# A nanobody against the protease Prp

The target is the ribosomal processing cysteine protease Prp from Anaerotruncus sp., and the sequence used here may cover just one domain of it.

Target sequence: MITVTIEKSRIKASGHAGTAPKGQDLVCAAFTMLCHSLIESFRKLTADSFIYKIDSGSFYFECALPSGQGELLINSYIAGVQLLAASYPEYITVQA

The binder is a nanobody (VHH), a single antibody domain with binding loops called CDR1, CDR2 and CDR3.

Starting binder sequence: EVQLQASGGGLVQAGGSLRLSCAASGRISSNGAMAWFRQAPGKEREFVTAISLIGNMTSYTDSVKGRFTISRDNAKNTVYLEMNSLKPEDTAVYYCATASRFIYSGGELTPEVDYWGQGTQVTVSS

The two are predicted to dock like this:
């Protein structure tokens, strides 16, 4: 189970989806790509200050004062996570 | 057109519990959400909680986190609000609503409401 928590300026995620043997978990791979895409998009498409940490089984992101572009990217990330949660409800949960 | 029937309100002492229900009829987007809002006397209607209609997504306003739980019963097209550890400040008319999406703005994730139901009164005495 991947748990995504959205609280004010912070996005946190922890856990593993467990849809397949280690190294073949497609839900984990899709979720990881959403996290990296958020970071890369913030870096390339905004001047916003943010911090992040990505480790095996954990993700942390914080942008205290997002610009309009930053908020758009956060909304895009949330839409992607919601899509995964709808497609794989046994493996992903979102708490905000 | 969607019709929303909220029920389960009443009078309860502080520290008590109530369970609200909201039954929906009509067509609701499968990618949407159902939500609870509340309006205290003299105040504007405020967001309380929401749940996605498909998937595992919930949102709560800070003042109710840990005390309120939203859930849904797909077979009955119904959502519930379990309210525990009730406080006098929870006194309000509670409204059920449908939404087509969630919006992140100003650090909060809230629903964009499409349809409102009629409210049910919750009164918490001290």
């Amino acid at each position: 189970m991947i748990t995504v928590t959205i609280e004010k300026s912070r996005i946190k995620a922890s856990g593993h989806a467990g849809t397949a043997p280690k190294g073949q978990d497609l839900v984990c791979a899709a979720f990881t790509m959403l996290c990296h895409s958020l970071i890369e998009s913030f870096r390339k498409l905004t001047a916003d200050s943010f911090i992040y940490k990505i480790d095996s089984g954990s993700f942390y992101f914080e942008c205290a004062l997002p610009s309009g572009q930053g908020e758009l990217l956060i909304n895009s990330y949330i839409a992607g996570v919601q899509l995964l949660a709808a497609s794989y409800p046994e493996y992903i949960t979102v708490q905000a | 057109e969607v019709q929303l029937q909220a029920s389960g309100g009443g009078l309860v002492q502080a520290g008590g519990s109530l369970r609200l229900s909201c039954a929906a009829s009509g067509r609701i987007s499968s990618n949407g959400a159902m939500a609870w809002f509340r309006q205290a006397p003299g105040k504007e209607r405020e967001f309380v909680t929401a749940i996605s209609l498909i998937g595992n997504m919930t949102s709560y306003t800070d003042s109710v986190k840990g005390r309120f739980t939203i859930s849904r019963d797909n077979a009955k097209n119904t959502v519930y609000l379990e309210m525990n550890s009730l406080k006098p400040e929870d006194t309000a008319v509670y409204y059920c609503a449908t939404a087509s999406r969630f919006i992140y703005s100003g650090g909060e994730l809230t629903p964009e409401v499409d349809y409102w139901g009629q409210g049910t009164q919750v009164t918490v005495s001290s």

Residues are numbered sequentially along each chain, without an antibody numbering scheme. Every structure and every verdict on binding here is computed, and none is measured.

The site combines a helical face of the target, from Glu71 to Ala86, with the strand from Ile92 to Ala96, the loop between them, and Ile6, Lys8 and Ser9. In the starting model, the binder's CDR2 pairs with that strand, while CDR3 reaches the helix and target Lys8. Each mutation is made on the best design so far and compared with it.

## CDR2 and CDR3 across the site

Binder Ile54, in CDR2, rests against target Ala86. What happens on mutating isoleucine 54 to glycine?

Prediction: The design ranks better, and Gly54 is carried forward. Glycine only grazes Ala86, so added contact does not explain the gain. Its flexible backbone may let the loop settle more comfortably.

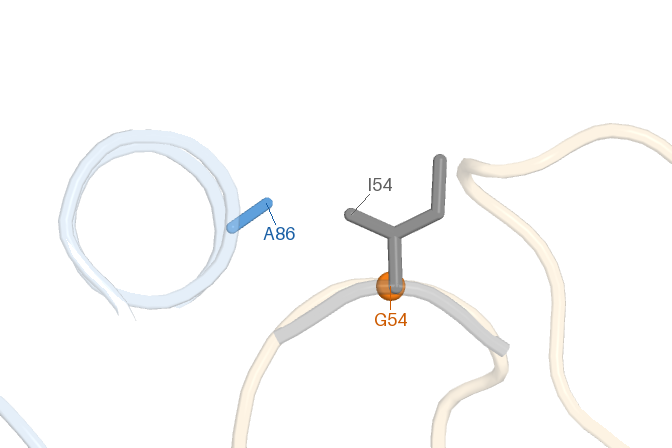
Isoleucine 54 to glycine beside target Ala86, with the old side chain in gray, the new residue in orange and target residues in blue. Throughout, dashed lines are the polar contacts of just the one model drawn; the text goes by what most predictions agree on, which may be fewer bonds.

Binder Ser105, in CDR3, lightly brushes target Glu71. How does serine 105 to histidine fare?

Prediction: It ranks about the same, so serine stays. His105 forms a hydrogen bond with Glu71, but that bond may be worth little more than the bonds to water it would replace.

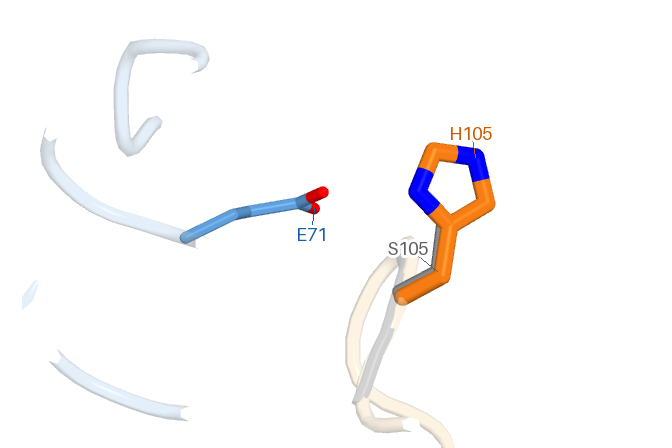
Serine 105 to histidine beside target Glu71.

Binder Asn56 lies against target Pro89 and Thr93 and hydrogen-bonds to the Pro89 backbone. Its own backbone bonds to Thr93 and Val94. What follows from asparagine 56 to aspartate?

Prediction: The design ranks far worse and is dropped. No reliable binding pose emerges. Aspartate has nearly the same shape, but it is charged and cannot donate a hydrogen bond to a backbone carbonyl, which is the likely problem.

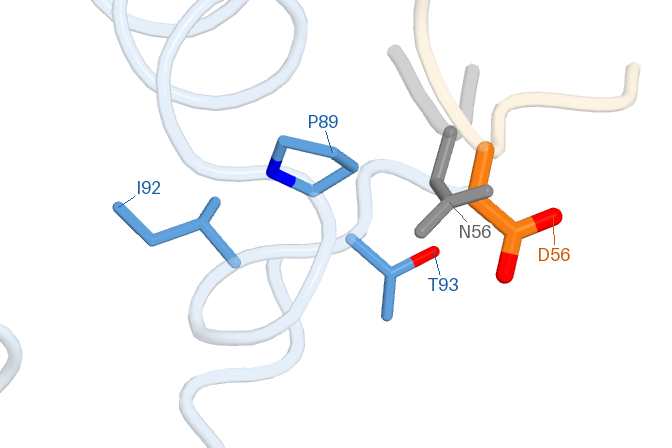
Asparagine 56 to aspartate near target Pro89, Ile92 and Thr93.

Binder Phe102, in CDR3, makes only glancing contact with target Asn75 and Gln82. What is the effect of phenylalanine 102 to leucine?

Prediction: Affinity is expected to stay about level, and phenylalanine is retained. Leu102 has no lasting contact with the target, which suggests that the ring's light contacts contribute little in this design.

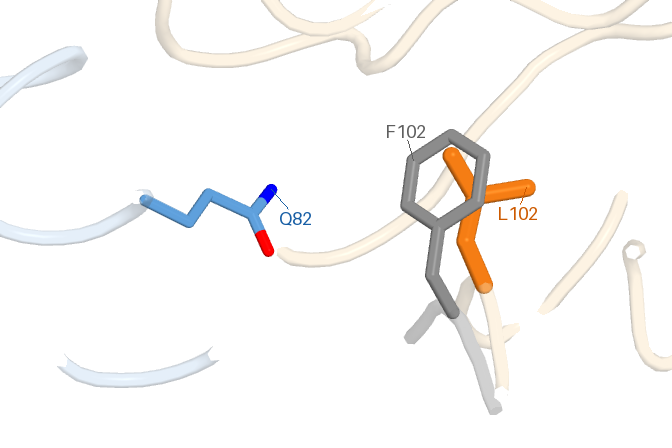
Phenylalanine 102 to leucine near target Gln82.

Binder Leu109, also in CDR3, nestles against target Ile78 and Ala96. How does leucine 109 to phenylalanine compare?

Prediction: This mutation is expected to reduce affinity greatly, so leucine stays. The binder can no longer be placed with confidence. Both side chains are hydrophobic, but the larger, rigid ring probably does not fit the space that leucine fills.

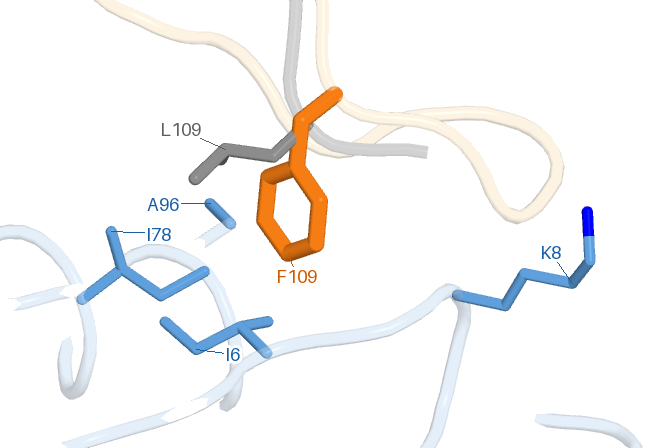
Leucine 109 to phenylalanine among target Ile6, Lys8, Ile78 and Ala96.

## CDR1 and CDR3 along the helix

Binder Asn31, in CDR1, has no consistent contact with the target. What does asparagine 31 to threonine do?

Prediction: It is expected to enhance affinity, and Thr31 joins Gly54 in the best design so far. The backbone of Thr31 hydrogen-bonds to target Gln82, and binder Tyr104 gains packing against target Glu71. Because the new bond comes from the backbone, threonine probably helps indirectly, by shaping CDR1.

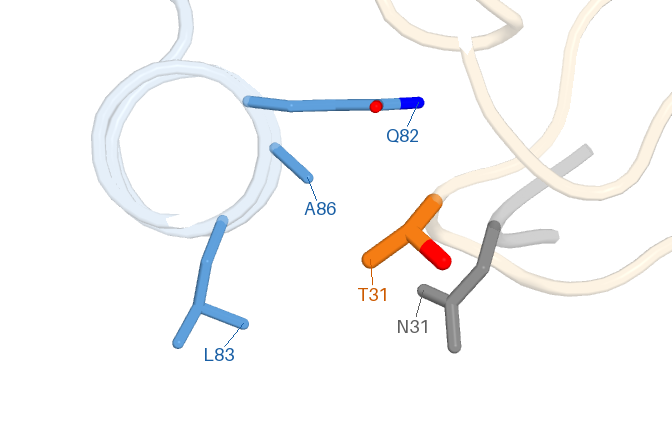
Asparagine 31 to threonine near target Gln82, Leu83 and Ala86.

Binder Ile103 just reaches target Asn75. Where does a design with isoleucine 103 to aspartate rank?

Prediction: It ranks far worse and is set aside, with no dependable pose. The faint original contact does not explain so large a loss. Isoleucine may support the fold of CDR3 through hydrophobic packing that a charged side chain cannot supply.

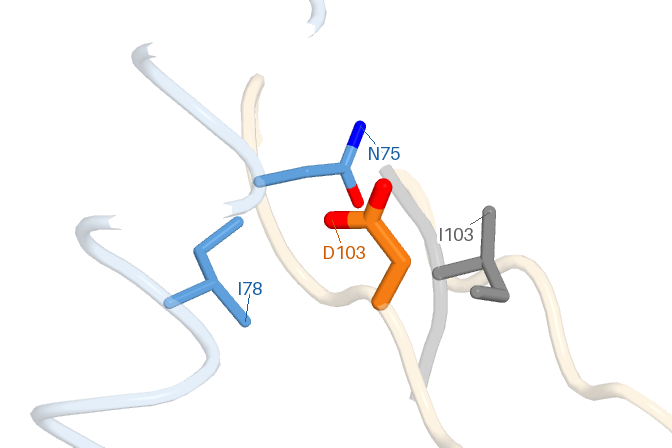
Isoleucine 103 to aspartate, overlaid on the earlier pose near target Asn75 and Ile78.

Binder Arg101 makes marginal contact with target Gln82. What comes of arginine 101 to tyrosine?

Prediction: A large drop in affinity is expected, and arginine is kept. The model finds no convincing placement for this binder. Again the target contacts offer little explanation, though arginine's charge or flexibility may matter to the loop's own structure.

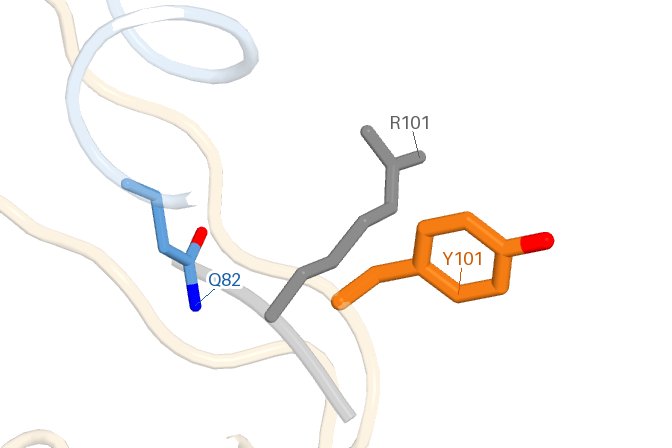
Arginine 101 to tyrosine, overlaid on the earlier pose near target Gln82.

Binder Ser105 still skims target Glu71. What happens when its hydroxyl is removed by mutating serine 105 to alanine?

Prediction: The ranking is essentially unchanged, and serine remains. Ala105 keeps the same faint contact with Glu71, so the hydroxyl appears dispensable.

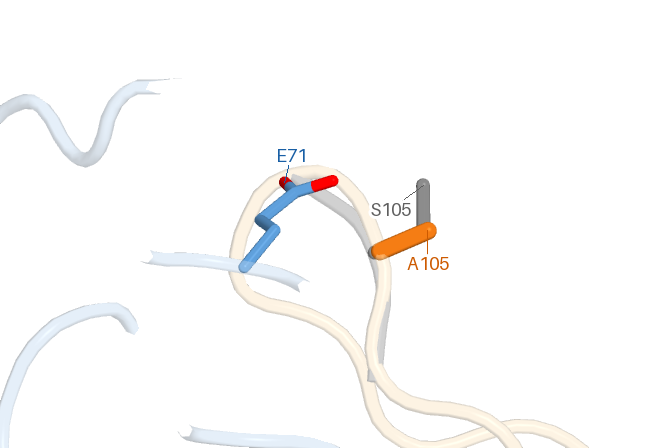
Serine 105 to alanine beside target Glu71.

At that same light contact with target Glu71, how does serine 105 to threonine fare, keeping the hydroxyl and adding a methyl group?

Prediction: This design also ranks about level and is not adopted. Thr105 grazes Glu71, while binder Tyr104 loses its packing on that residue at no evident cost. The similar results for histidine, alanine and threonine suggest that position 105 is a tolerant spot on the rim of the interface.

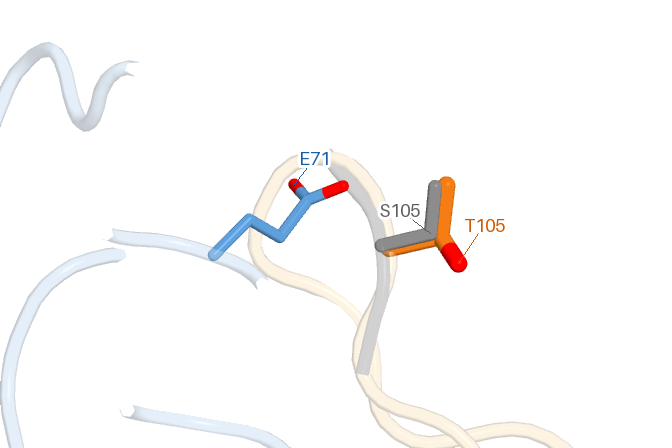
Serine 105 to threonine beside target Glu71.

Binder Tyr104 presses against target Ile6, Glu71 and Ile74. Its hydroxyl hydrogen-bonds to the backbone of target Lys8, and its backbone bonds to target Asn75. What results from tyrosine 104 to aspartate?

Prediction: The mutation is expected to reduce affinity sharply and is discarded. No trustworthy pose remains. Aspartate is probably too short to reach the Lys8 backbone, and it would put a negative charge beside hydrophobic residues and the acidic Glu71.

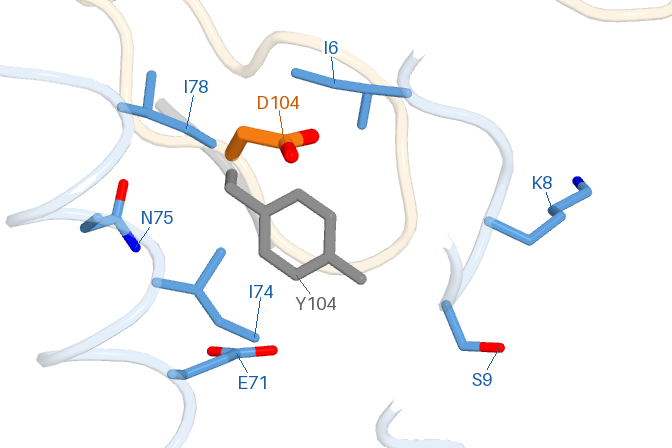
Tyrosine 104 to aspartate, overlaid on the earlier pose among target Ile6, Lys8, Glu71, Ile74 and Asn75.

## The strand edge and the neighboring helix

Binder Thr58 pairs with target Val94 and Ala96 through hydrogen bonds between backbones. How does threonine 58 to methionine compare?

Prediction: Little change in affinity is expected, and threonine stays. Met58 preserves the same pairing. These bonds use no side-chain atoms, which probably explains why a flexible replacement is tolerated.

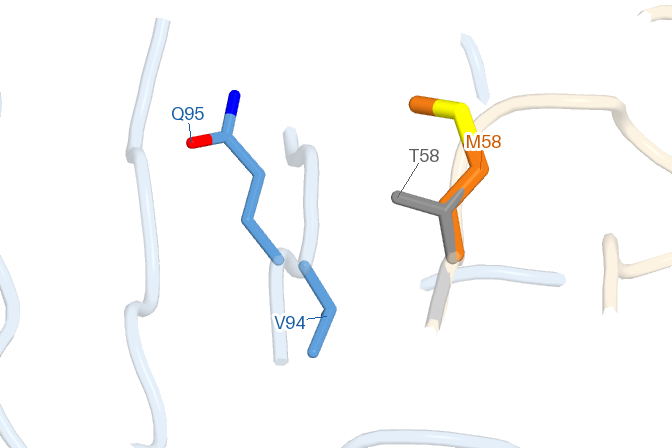
Threonine 58 to methionine beside target Val94 and Gln95.

In the best design so far, binder Asn56 hydrogen-bonds to the backbones of target Ala85 and Ile92 and sits against Ala85 and Pro89. Its own backbone still bonds to Thr93 and Val94. What does asparagine 56 to isoleucine do?

Prediction: The design ranks far worse and is not kept. Its placement on the target is uncertain. Isoleucine, like aspartate, has no side-chain hydrogen-bond donor, so both results point to the asparagine amide as the likely key feature.

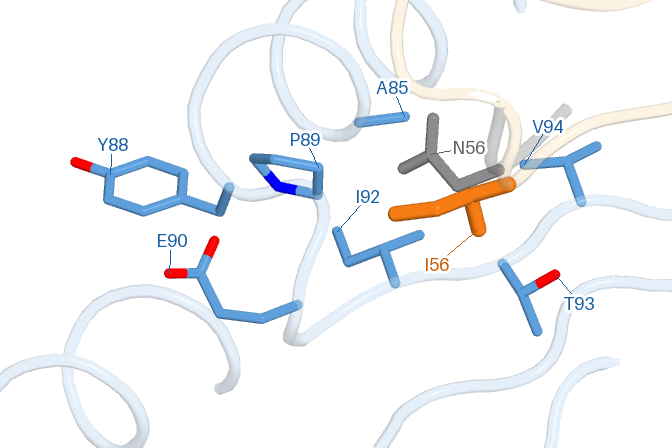
Asparagine 56 to isoleucine, overlaid on the earlier pose near target Ala85, Pro89, Ile92, Thr93 and Val94.

Binder Phe102 now hydrogen-bonds through its backbone to target Gln82. What follows from phenylalanine 102 to valine?

Prediction: Expected affinity falls steeply, so phenylalanine remains. The binder adopts a different pose, in which Val102 packs against target Tyr52, outside the original site, and pairs with its backbone. Leucine is tolerated here, although in a design without Thr31. Valine is shorter and branches next to the backbone, which may distort CDR3.

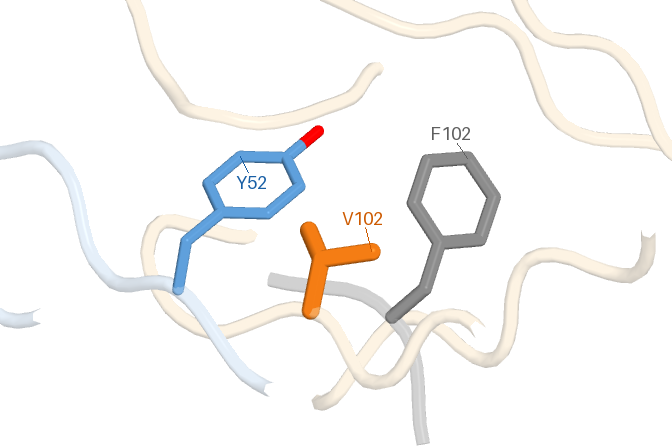
Phenylalanine 102 to valine beside target Tyr52, with the earlier binder overlaid on the variant's pose.

Binder Thr31 also offers a backbone hydrogen bond to target Gln82. Where does threonine 31 to isoleucine rank?

Prediction: It ranks far worse, and threonine is retained. Ile31 makes no persistent target contact, and binder Phe102 also loses its bond to Gln82. Binder Asn56 gives up contacts with target Ala85 and gains others with Pro89 and Thr93. Threonine and isoleucine both branch next to the backbone, while asparagine does not, so threonine's advantage may lie in combining that shape with small size or a hydroxyl.

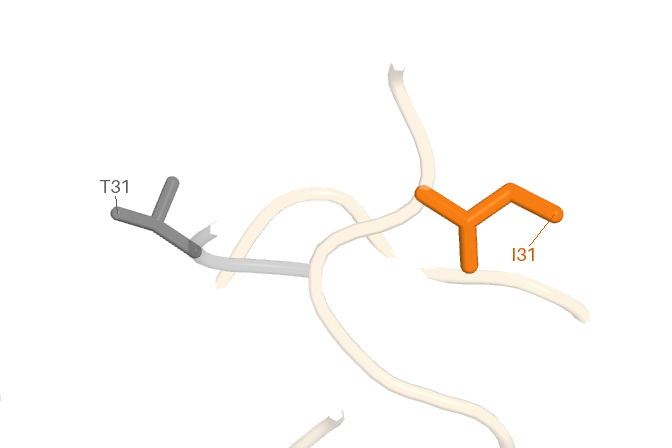
Threonine 31 to isoleucine, with the earlier binder overlaid on the variant's pose and no target residue near enough to draw.

Binder Thr58 still pairs its backbone with target Val94 and Ala96. What is the effect of threonine 58 to tyrosine?

Prediction: The design ranks worse and is left behind. Tyr58 keeps the pairing, but binder Asn56 loses its contacts with target Ala85 and its packing on Pro89, instead bonding to the Pro89 backbone and leaning on Thr93. A bulky ring may shift CDR2 in a way that flexible methionine does not.

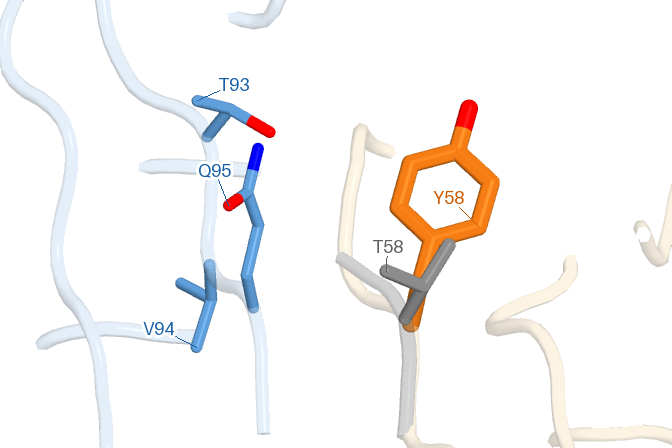
Threonine 58 to tyrosine beside target Thr93, Val94 and Gln95.

Binder Tyr104 lies against target Ile6, Glu71 and Ile74, with hydrogen bonds to Lys8 and Asn75. How does tyrosine 104 to valine fare?

Prediction: It is expected to reduce affinity greatly, and tyrosine stays. No well-supported pose is found. Together with the aspartate result, this suggests that the position needs tyrosine's reach, and that hydrophobic character alone is insufficient. Neither mutation separates the role of the ring from that of the hydroxyl.

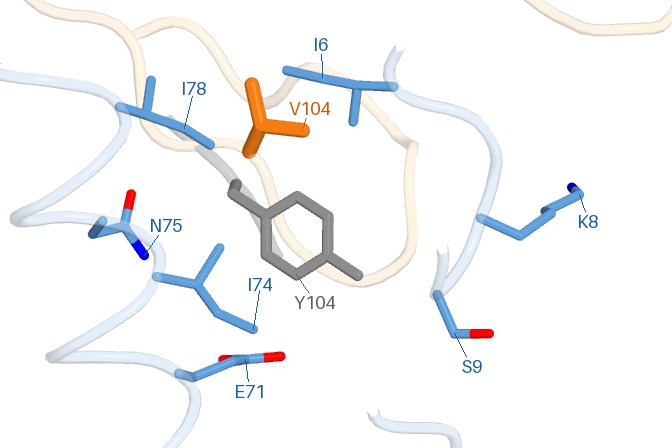
Tyrosine 104 to valine, overlaid on the earlier pose among target Ile6, Lys8, Glu71, Ile74 and Asn75.

## The whole interface

The best design overall carries isoleucine 54 to glycine and asparagine 31 to threonine. It ranks far better than the starting design, and its interface is predicted with moderate confidence.

Final binder sequence: EVQLQASGGGLVQAGGSLRLSCAASGRISSTGAMAWFRQAPGKEREFVTAISLGGNMTSYTDSVKGRFTISRDNAKNTVYLEMNSLKPEDTAVYYCATASRFIYSGGELTPEVDYWGQGTQVTVSS

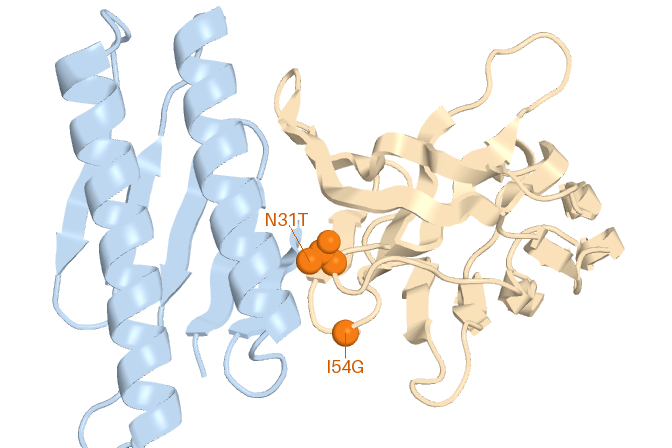
The final complex, with the target in pale blue, the binder in pale orange and side chains that differ from the start as orange spheres.

The predictions favor a binder that pairs with the target's strand while packing against its helix. The backbones of binder Asn56, Thr58 and Tyr60 bond to target Val94 and Ala96. Nearby, binder Met57 packs against target Gln82 and Val94, and binder Asp62 forms a salt bridge with target Lys8, although neither is tested by mutation.

The binder side chains that appear to carry the interface are an amide at 56 that donates hydrogen bonds to the target backbone, a tyrosine at 104 that spans the helix and Lys8, and a leucine-sized hydrophobic group at 109. The predictions also favor glycine at 54 and threonine at 31, probably for loop shape, and keeping Arg101 and Ile103 despite their slight contacts. Position 105 accepts every replacement tried, while 58 tolerates methionine and 102 tolerates leucine, all without clear gain.

For predicted affinity, the changes to avoid are loss of the amide at 56, short side chains at 104, aspartate at 103, valine at 102, isoleucine at 31, and the aromatic replacements tried at 58, 101 and 109.